# Redesigning a minibinder for a cytochrome b5 domain protein

The target is a cytochrome b5 heme-binding domain-containing protein from the Parcubacteria group.

Target sequence: MGDTAADTNGGQASFTLEEVAQHNSASDCWIAIHGKVYDVTSFIGNHPGGPAILQGCGKDATGLYEKRPGAGTPHSQNARDLLVSFFIGDLAPE

Starting binder: DEEYIRLAFDLVDGGGSRAEVDRGLDIIEAHFGGSPEKAAAARRAKAAKSNFDTSIALSELVIVLAEERMSPEDKAFHEEHIRLTRKIMQ

Predicted complex (target, then binder):
């Protein structure tokens, strides 16, 4: 039974913020939202929009997702639904 | 106006199909038809040929629509998205 992020056999992977930070570009983009980690690399270029995704690469983007710059309101249900498909694991406590 | 500005932010979030984005832009264009600048911003987003061009045009649209309420920091956020997207396209 696996016990690391690289070994996800039978369980959810977990990643530290330091590991998320290594994936900080448009060509390799991970974001953390509400303690979940998403590989959103394939969103970029395949979906219009997503300023919080692109600028959230390598970071915890929870704040951007819950308070949109300019509107102050949370992201739409469509954006939240789409995010689920990019899930890769949980954010580790440390 | 608030409802339609919110619709524009929902479109820029991503997650909608091209058809859903186009329908939303038709609604926005019709509502703001009395403002050539706002209507043109919606038309530019409808005319965009790629996901990257559409992303740029959607960010331009929310800047134009929310200009009177958008803080300098929030405006800069959307302008930075435009810059980063153009850089990817290079």
């Amino acid at each position: 039974m696996g016990d690391t992020a690289a070994d996800t056999n039978g369980g959810q992977a977990s990643f530290t913020l330091e590991e998320v930070a290594q994936h900080n570009s448009a060509s390799d983009c991970w974001i953390a939202i509400h303690g979940k980690v998403y590989d959103v690399t394939s969103f970029i270029g395949n979906h219009p929009g997503g300023p919080a995704i692109l600028q959230g690469c390598g970071k915890d983007a929870t704040g951007l997702y819950e308070k949109r710059p300019g509107a102050g309101t949370p992201h739409s249900q469509n954006a939240r639904d789409l995010l689920v498909s990019f899930f890769i694991g949980d954010l580790a406590p440390e | 106006d608030e409802e339609y500005i919110r619709l524009a932010f929902d479109l820029v979030d991503g997650g909608g199909s091209r058809a859903e984005v186009d329908r939303g832009l038709d609604i926005i264009e019709a509502h703001f038809g009395g403002s050539p600048e706002k209507a043109a911003a919606a038309r530019r987003a409808k005319a965009a040929k790629s996901n990257f061009d559409t992303s740029i045009a959607l960010s331009e649209l929310v800047i134009v629509l929310a200009e009177e309420r958008m803080s300098p920091e929030d405006k800069a956020f959307h302008e930075e998205h435009i810059r980063l997207t153009r850089k990817i396209m290079q």

Every structure and every change in binding described here is a computed prediction, not a measurement.

Round 1. Carrying tyrosine in place of Asn51, the binder probably binds far more weakly than the starting design, which remains the baseline. The asparagine, on the binder's fourth helix, hydrogen-bonds to the backbone of target Gly45 and Asn46 and rests against His47 and Pro48. The variant finds no reliable position on the target, perhaps because a bulky ring cannot replace a short amide there.

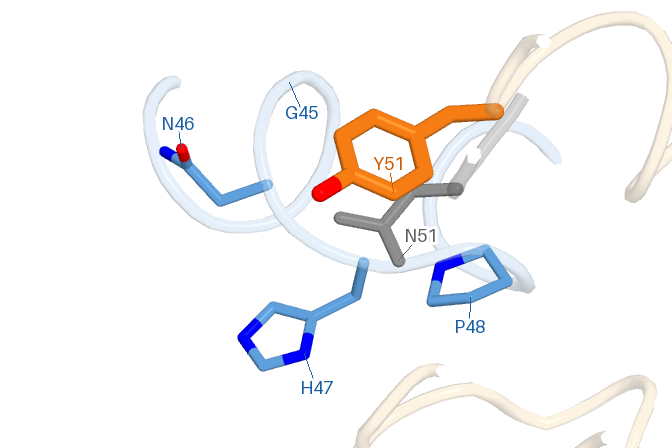
Tyrosine in place of Asn51 beside target Gly45, Asn46, His47 and Pro48, with the old side chain gray, the new one orange and the target blue. Only one of the repeated predictions is pictured each time, with dashes for its possible hydrogen bonds; only those that persist from model to model count as bonds in the text.

Round 2. Put simply, phenylalanine in place of Asn51 and tyrosine in place of Phe77 are predicted to make this binder stick much less tightly. Phe77, on the fifth helix, lies against target Pro51, Gln55, Leu64 and Pro69. No dependable complex emerges. Another ring at binder position 51 could be explanation enough, so Tyr77 cannot be judged separately.

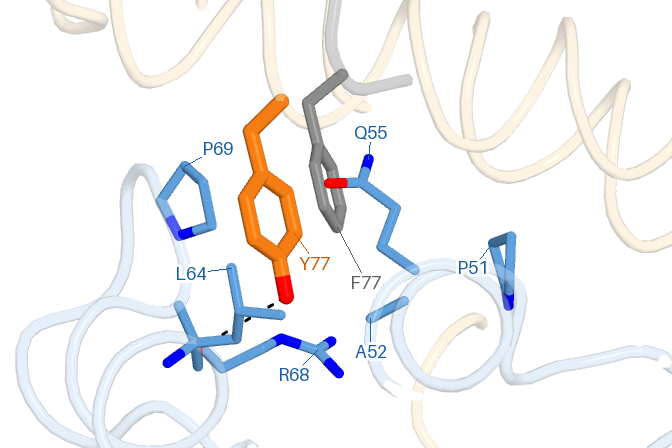
Tyrosine in place of Phe77, near target Pro51, Gln55, Leu64 and Pro69.

Round 3. The way I see it, tyrosine in place of Asp13 is a large predicted loss for binding. This first-helix aspartate forms a salt bridge with target Arg68 and a hydrogen bond to the Ser76 backbone. Tyrosine gives up both, instead touching target Ala52, Arg68, Pro69 and Ala71 and bonding to the Pro69 backbone. The new packing apparently cannot repay the lost charge pairing.

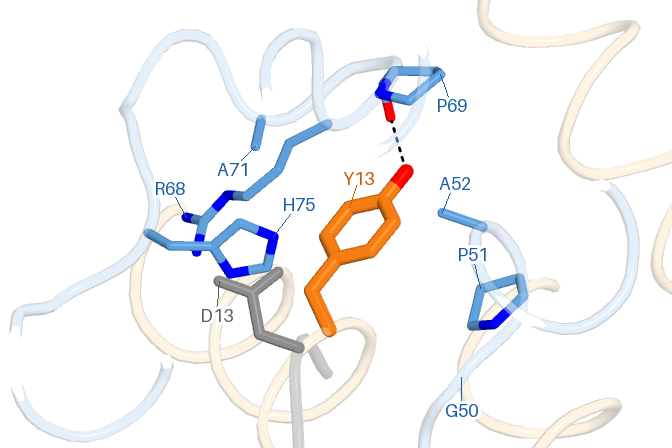
Tyrosine in place of Asp13, near target Ala52, Arg68, Pro69, Ala71 and His75.

Round 4. With lysine in place of Val21, the binder is probably much weaker than the baseline. The second-helix valine only grazes target Pro48, and lysine makes no lasting contact. Elsewhere, binder Val12 and Asn51 lose their hydrogen bonds to target Gly50 and Gly45, respectively, which suggests an indirect shift in how the binder sits.

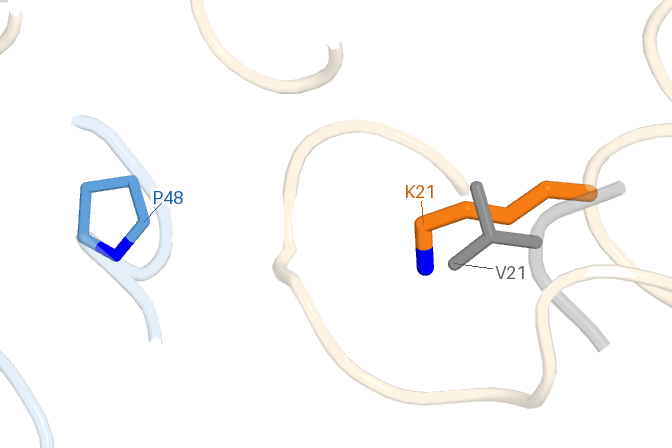
Lysine in place of Val21, with target Pro48.

Round 5. In short, valine in place of Glu80 and arginine in place of Leu84 are expected to loosen the binder's grip sharply. Both original fifth-helix residues lean on target Gln55, and the leucine also covers Leu54. Valine hardly reaches Gln55, while arginine keeps it but leaves Leu54. Binder Val12 and Asn51 lose hydrogen bonds too. Either change could be responsible.

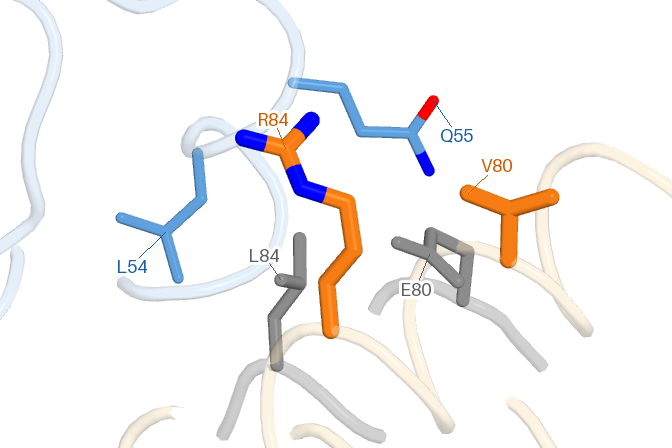
Arginine in place of Leu84 and valine in place of Glu80, with target Leu54 and Gln55.

Round 6. As I read it, glutamine in place of Glu20 and isoleucine in place of Glu80 add up to a major predicted loss. In the baseline, binder Glu20 just brushes target Asn78, while Glu80 rests on Gln55. With both negative charges gone, the binder has no convincing placement, and the effects cannot be separated here.

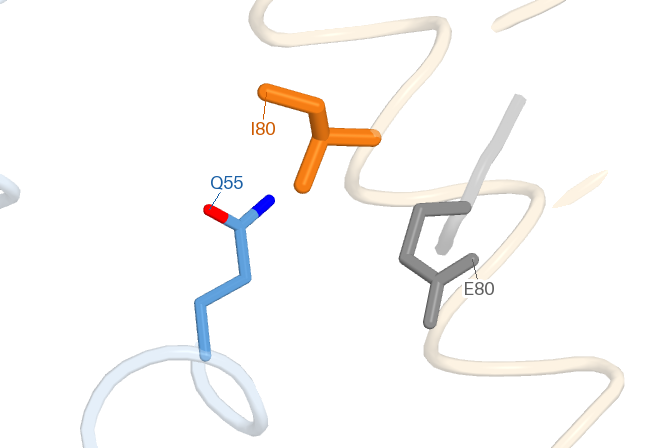
Isoleucine in place of Glu80, with target Gln55.

Round 7. Carrying lysine in place of Arg69, the binder is likely to be far weaker than the baseline. This loop arginine makes only glancing contact with target Gly70, and lysine holds no steady contact. The charge is conserved, and the contacts do not explain so large a drop.

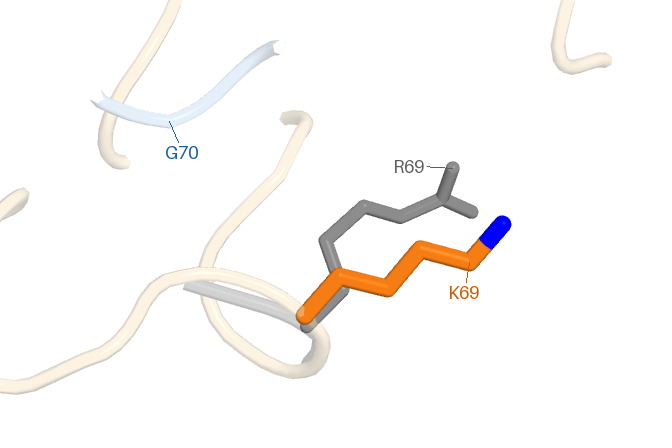
Lysine in place of Arg69, with target Gly70.

Round 8. Put simply, isoleucine in place of Val12 makes the modelled binder stick much less tightly. Both side chains touch target Pro51, but the backbone hydrogen bond to Gly50 disappears. Binder Thr54 also leaves target Pro48, and binder Ser55 loses its bond to the Gly49 backbone. One extra carbon may be enough to hold this target loop away.

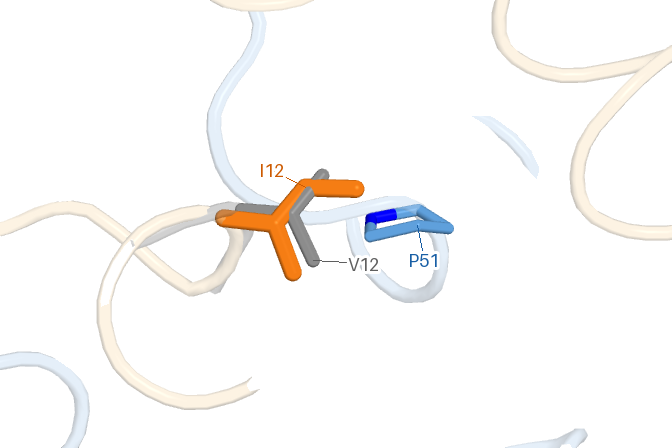
Isoleucine in place of Val12, with target Pro51.

Round 9. To my eye, valine in place of Ser55 with tryptophan in place of Ile88 is a heavy loss for predicted binding. Valine lacks the hydroxyl that bonds to the backbone of target Gly49, and tryptophan is much bulkier than the isoleucine lying against target Ala26 and Leu54. Either could explain why the variant has no trustworthy docked position.

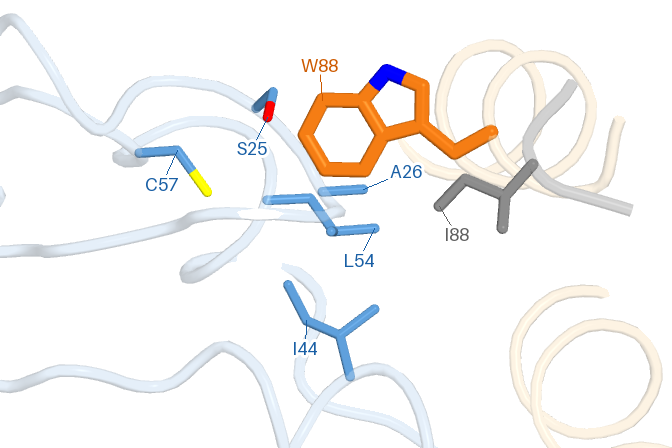
Tryptophan in place of Ile88, near target Ala26, Ile44 and Leu54.

Round 10. With only isoleucine in place of Glu80, the binder is probably far weaker than the baseline. Its placement becomes uncertain, so this change alone could account for round 6. A branched, nonpolar side chain may be a poor neighbor for target Gln55, and it also favors a helix less than glutamate does.

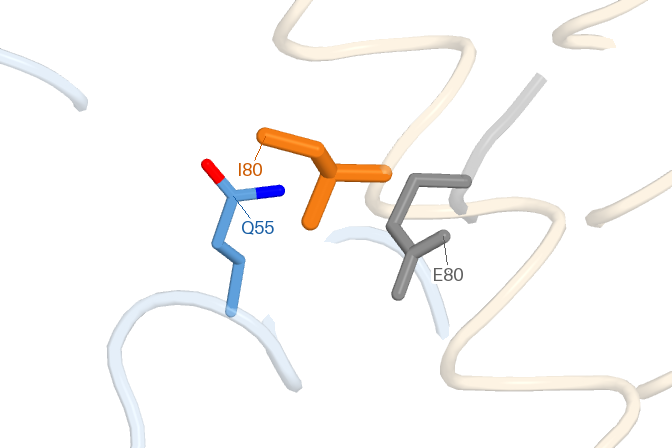
Isoleucine in place of Glu80 as a single change, beside target Gln55.

Round 11. Simply put, lysine in place of Phe9 is predicted to weaken the hold greatly. The first-helix phenylalanine lies over target Gly70 and Ala71, and there is a backbone hydrogen bond with Arg68. The lysine variant has no well-defined complex. Losing the flat ring and putting a positive charge near that arginine may both count.

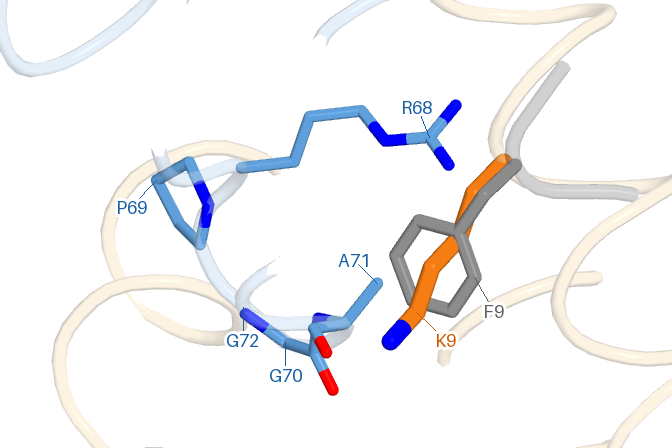
Lysine in place of Phe9, laid onto the earlier design's pose beside target Arg68, Gly70 and Ala71.

Round 12. The way I see it, arginine in place of Glu80 is a steep loss for computed binding. No reliable complex forms, although arginine is long, polar and comfortable in helices. Since isoleucine also fares badly, glutamate's charge or particular shape may matter, though its contact with target Gln55 does not show how.

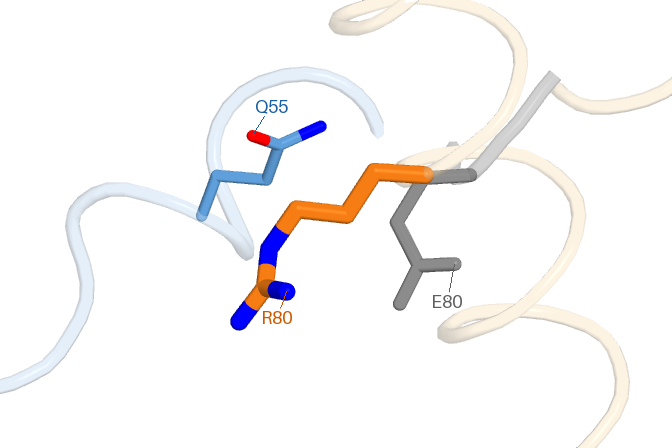
Arginine in place of Glu80, with target Gln55.

Round 13. Carrying glycine in place of Asp13 and tyrosine in place of Phe77, the binder probably binds far more weakly. Its position on the target is unresolved. Glycine removes the salt bridge to target Arg68, as round 3 did, and may loosen the first helix. Tyr77 again comes with another change, so its own effect stays unknown.

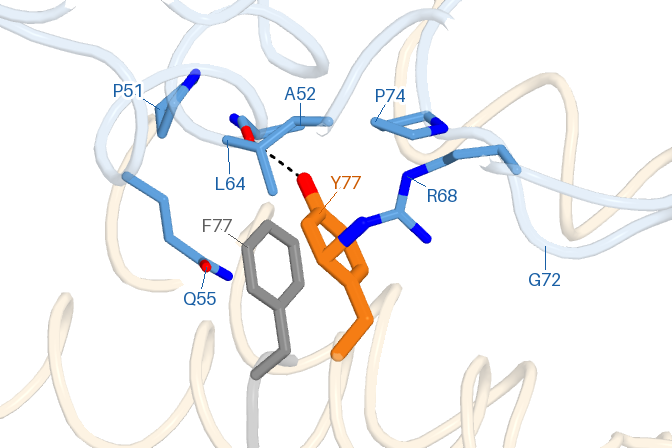
Tyrosine in place of Phe77, near target Pro51, Gln55, Leu64 and Arg68.

Round 14. In plain terms, tyrosine in place of Phe9 is expected to make the binder stick far less tightly. The ring survives, yet the variant cannot be placed with confidence. Taken with the lysine result, this suggests that the spot against target Gly70 and Ala71 prefers a wholly nonpolar side chain.

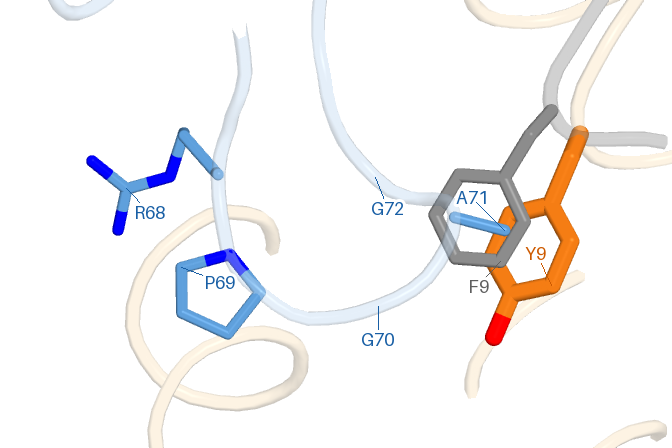
Tyrosine in place of Phe9, near target Arg68, Gly70 and Ala71.

Round 15. As I see it, glutamate in place of Arg6 and serine in place of Gly15 are a predicted gain, and this variant becomes the baseline. The first-helix arginine only skims target Arg68, a like charge, whereas glutamate forms a salt bridge with it and hydrogen-bonds to Thr73. In the loop after that helix, serine settles against target Asn78 and Ala79, which glycine scarcely reaches. Binder Gly14 also gains a backbone hydrogen bond to target His47, while binder Asp10 leaves Ser76. Both changes plausibly help, but neither is tested alone.

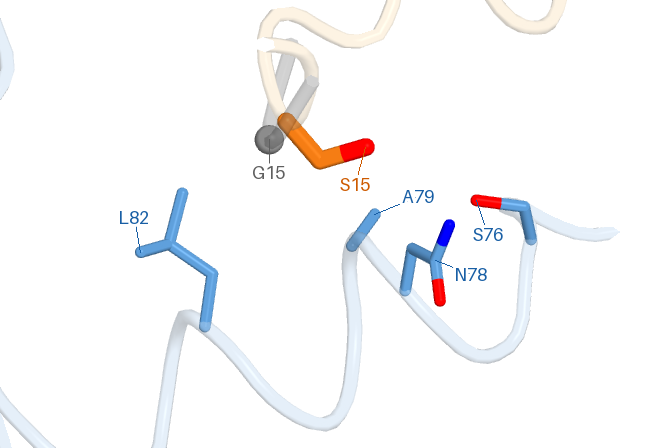
Serine in place of Gly15, near target Ser76, Asn78, Ala79 and Leu82.

Round 16. With methionine in place of His81, the binder is probably much weaker than the new baseline. The fifth-helix histidine touches target Pro51 and Leu54, while methionine trades Leu54 for Ala52. Binder Phe77 slips off Pro51, and binder Asn51 loses its bond to target Asn46. The rigid ring may help keep the interface aligned.

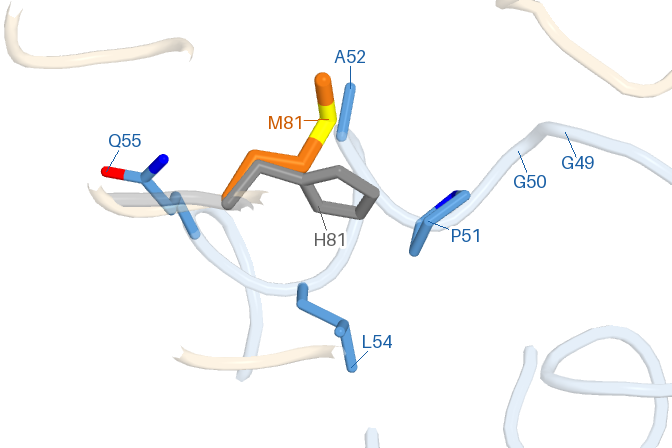
Methionine in place of His81, near target Pro51, Ala52 and Leu54.

Round 17. Put simply, leucine in place of Ala66 is predicted to make this binder stick more tightly, and it joins Glu6 and Ser15 in the baseline. The fourth-helix alanine hardly reaches target Gly70, but leucine rests against it, presumably filling spare room beside a residue with no side chain. Binder Asp13 gains a hydrogen bond to target Ser76 and loses some packing against Arg68, though their salt bridge remains.

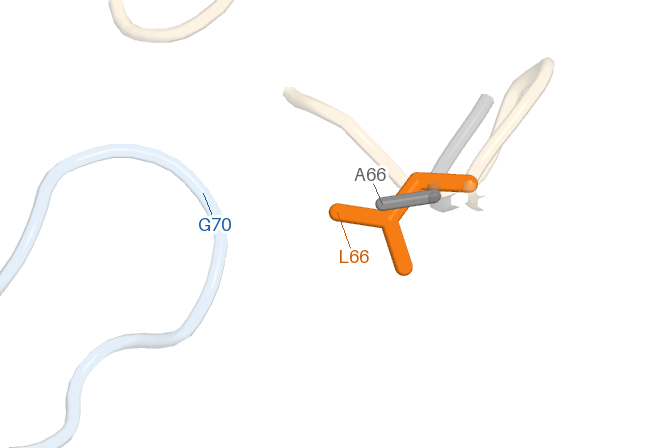
Leucine in place of Ala66, with target Gly70.

Round 18. The way I read it, tryptophan in place of Glu6 and asparagine in place of Phe52 are a large predicted loss, so the baseline stands. Tryptophan cannot keep the salt bridge to target Arg68, and asparagine removes the ring covering target Ile44 and Gly45. No credible complex results, and either change might be the cause.

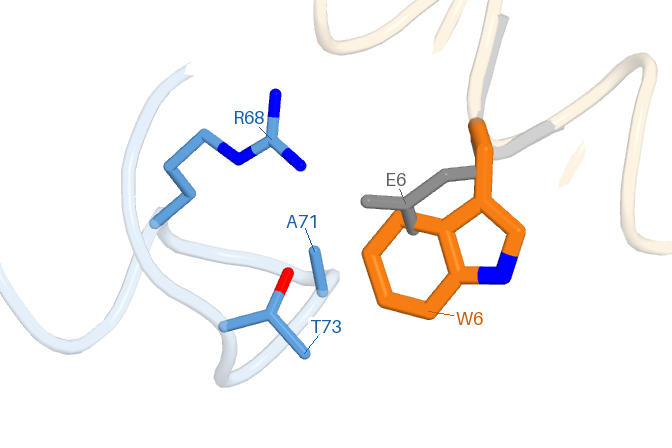
Tryptophan in place of Glu6, near target Arg68, Ala71 and Thr73.

Round 19. Carrying phenylalanine in place of Leu84, the binder is probably far weaker than the baseline. Leucine fits against target Leu54 and Gln55, whereas the variant has no settled placement. Being hydrophobic seems insufficient here, and leucine's size and shape may matter.

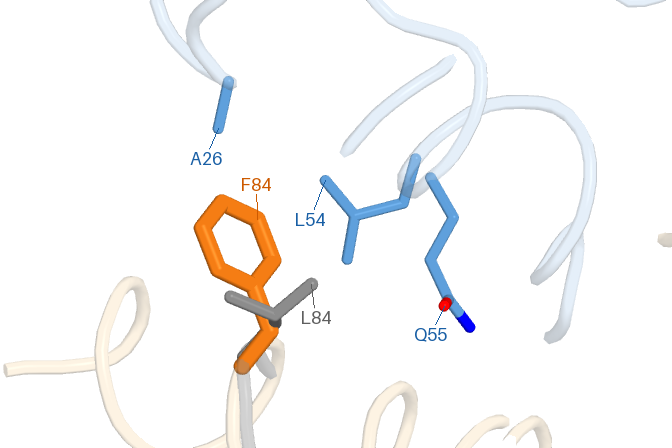
Phenylalanine in place of Leu84, laid onto the earlier design's pose near target Ala26, Leu54 and Gln55.

The best design overall comes from round 17. It carries Glu6, Ser15 and Leu66, and is predicted to bind better than the start, with a confidently modelled interface.

Final binder: DEEYIELAFDLVDGSGSRAEVDRGLDIIEAHFGGSPEKAAAARRAKAAKSNFDTSIALSELVIVLLEERMSPEDKAFHEEHIRLTRKIMQ

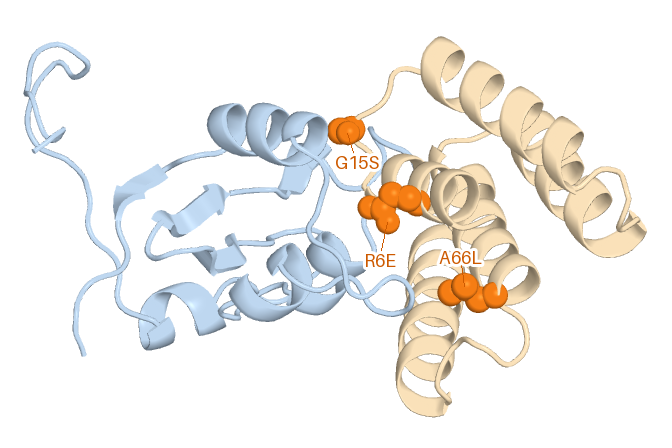
The final complex, with the target pale blue, the binder pale orange and the side chains that differ from the start as orange spheres.

So what does this target want? Around its Arg68, the predictions favor acidic side chains, supplied by binder Glu6, Asp10 and Asp13. Beside its Gly70 they favor nonpolar cover from binder Phe9 and Leu66. The target stretch from Gly45 to Pro51 suits compact residues that permit backbone hydrogen bonds: binder Val12, Asn51 and Ser55. Binder Phe52 covers target Ile44, and binder Ser15 meets target Asn78 and Ala79. Along the target helix bearing Leu54 and Gln55, the predictions favor keeping binder Phe77, Glu80, His81, Leu84 and Ile88, although Phe77 and Ile88 are never changed alone.

They argue against rings at binder positions 13, 51 and 84, extra bulk at 12, polar groups at 9, and giving up Glu80 or His81. The predicted gains come where the starting binder only just reaches the target, but such positions are not automatically safe, as lysine at binder positions 21 and 69 shows.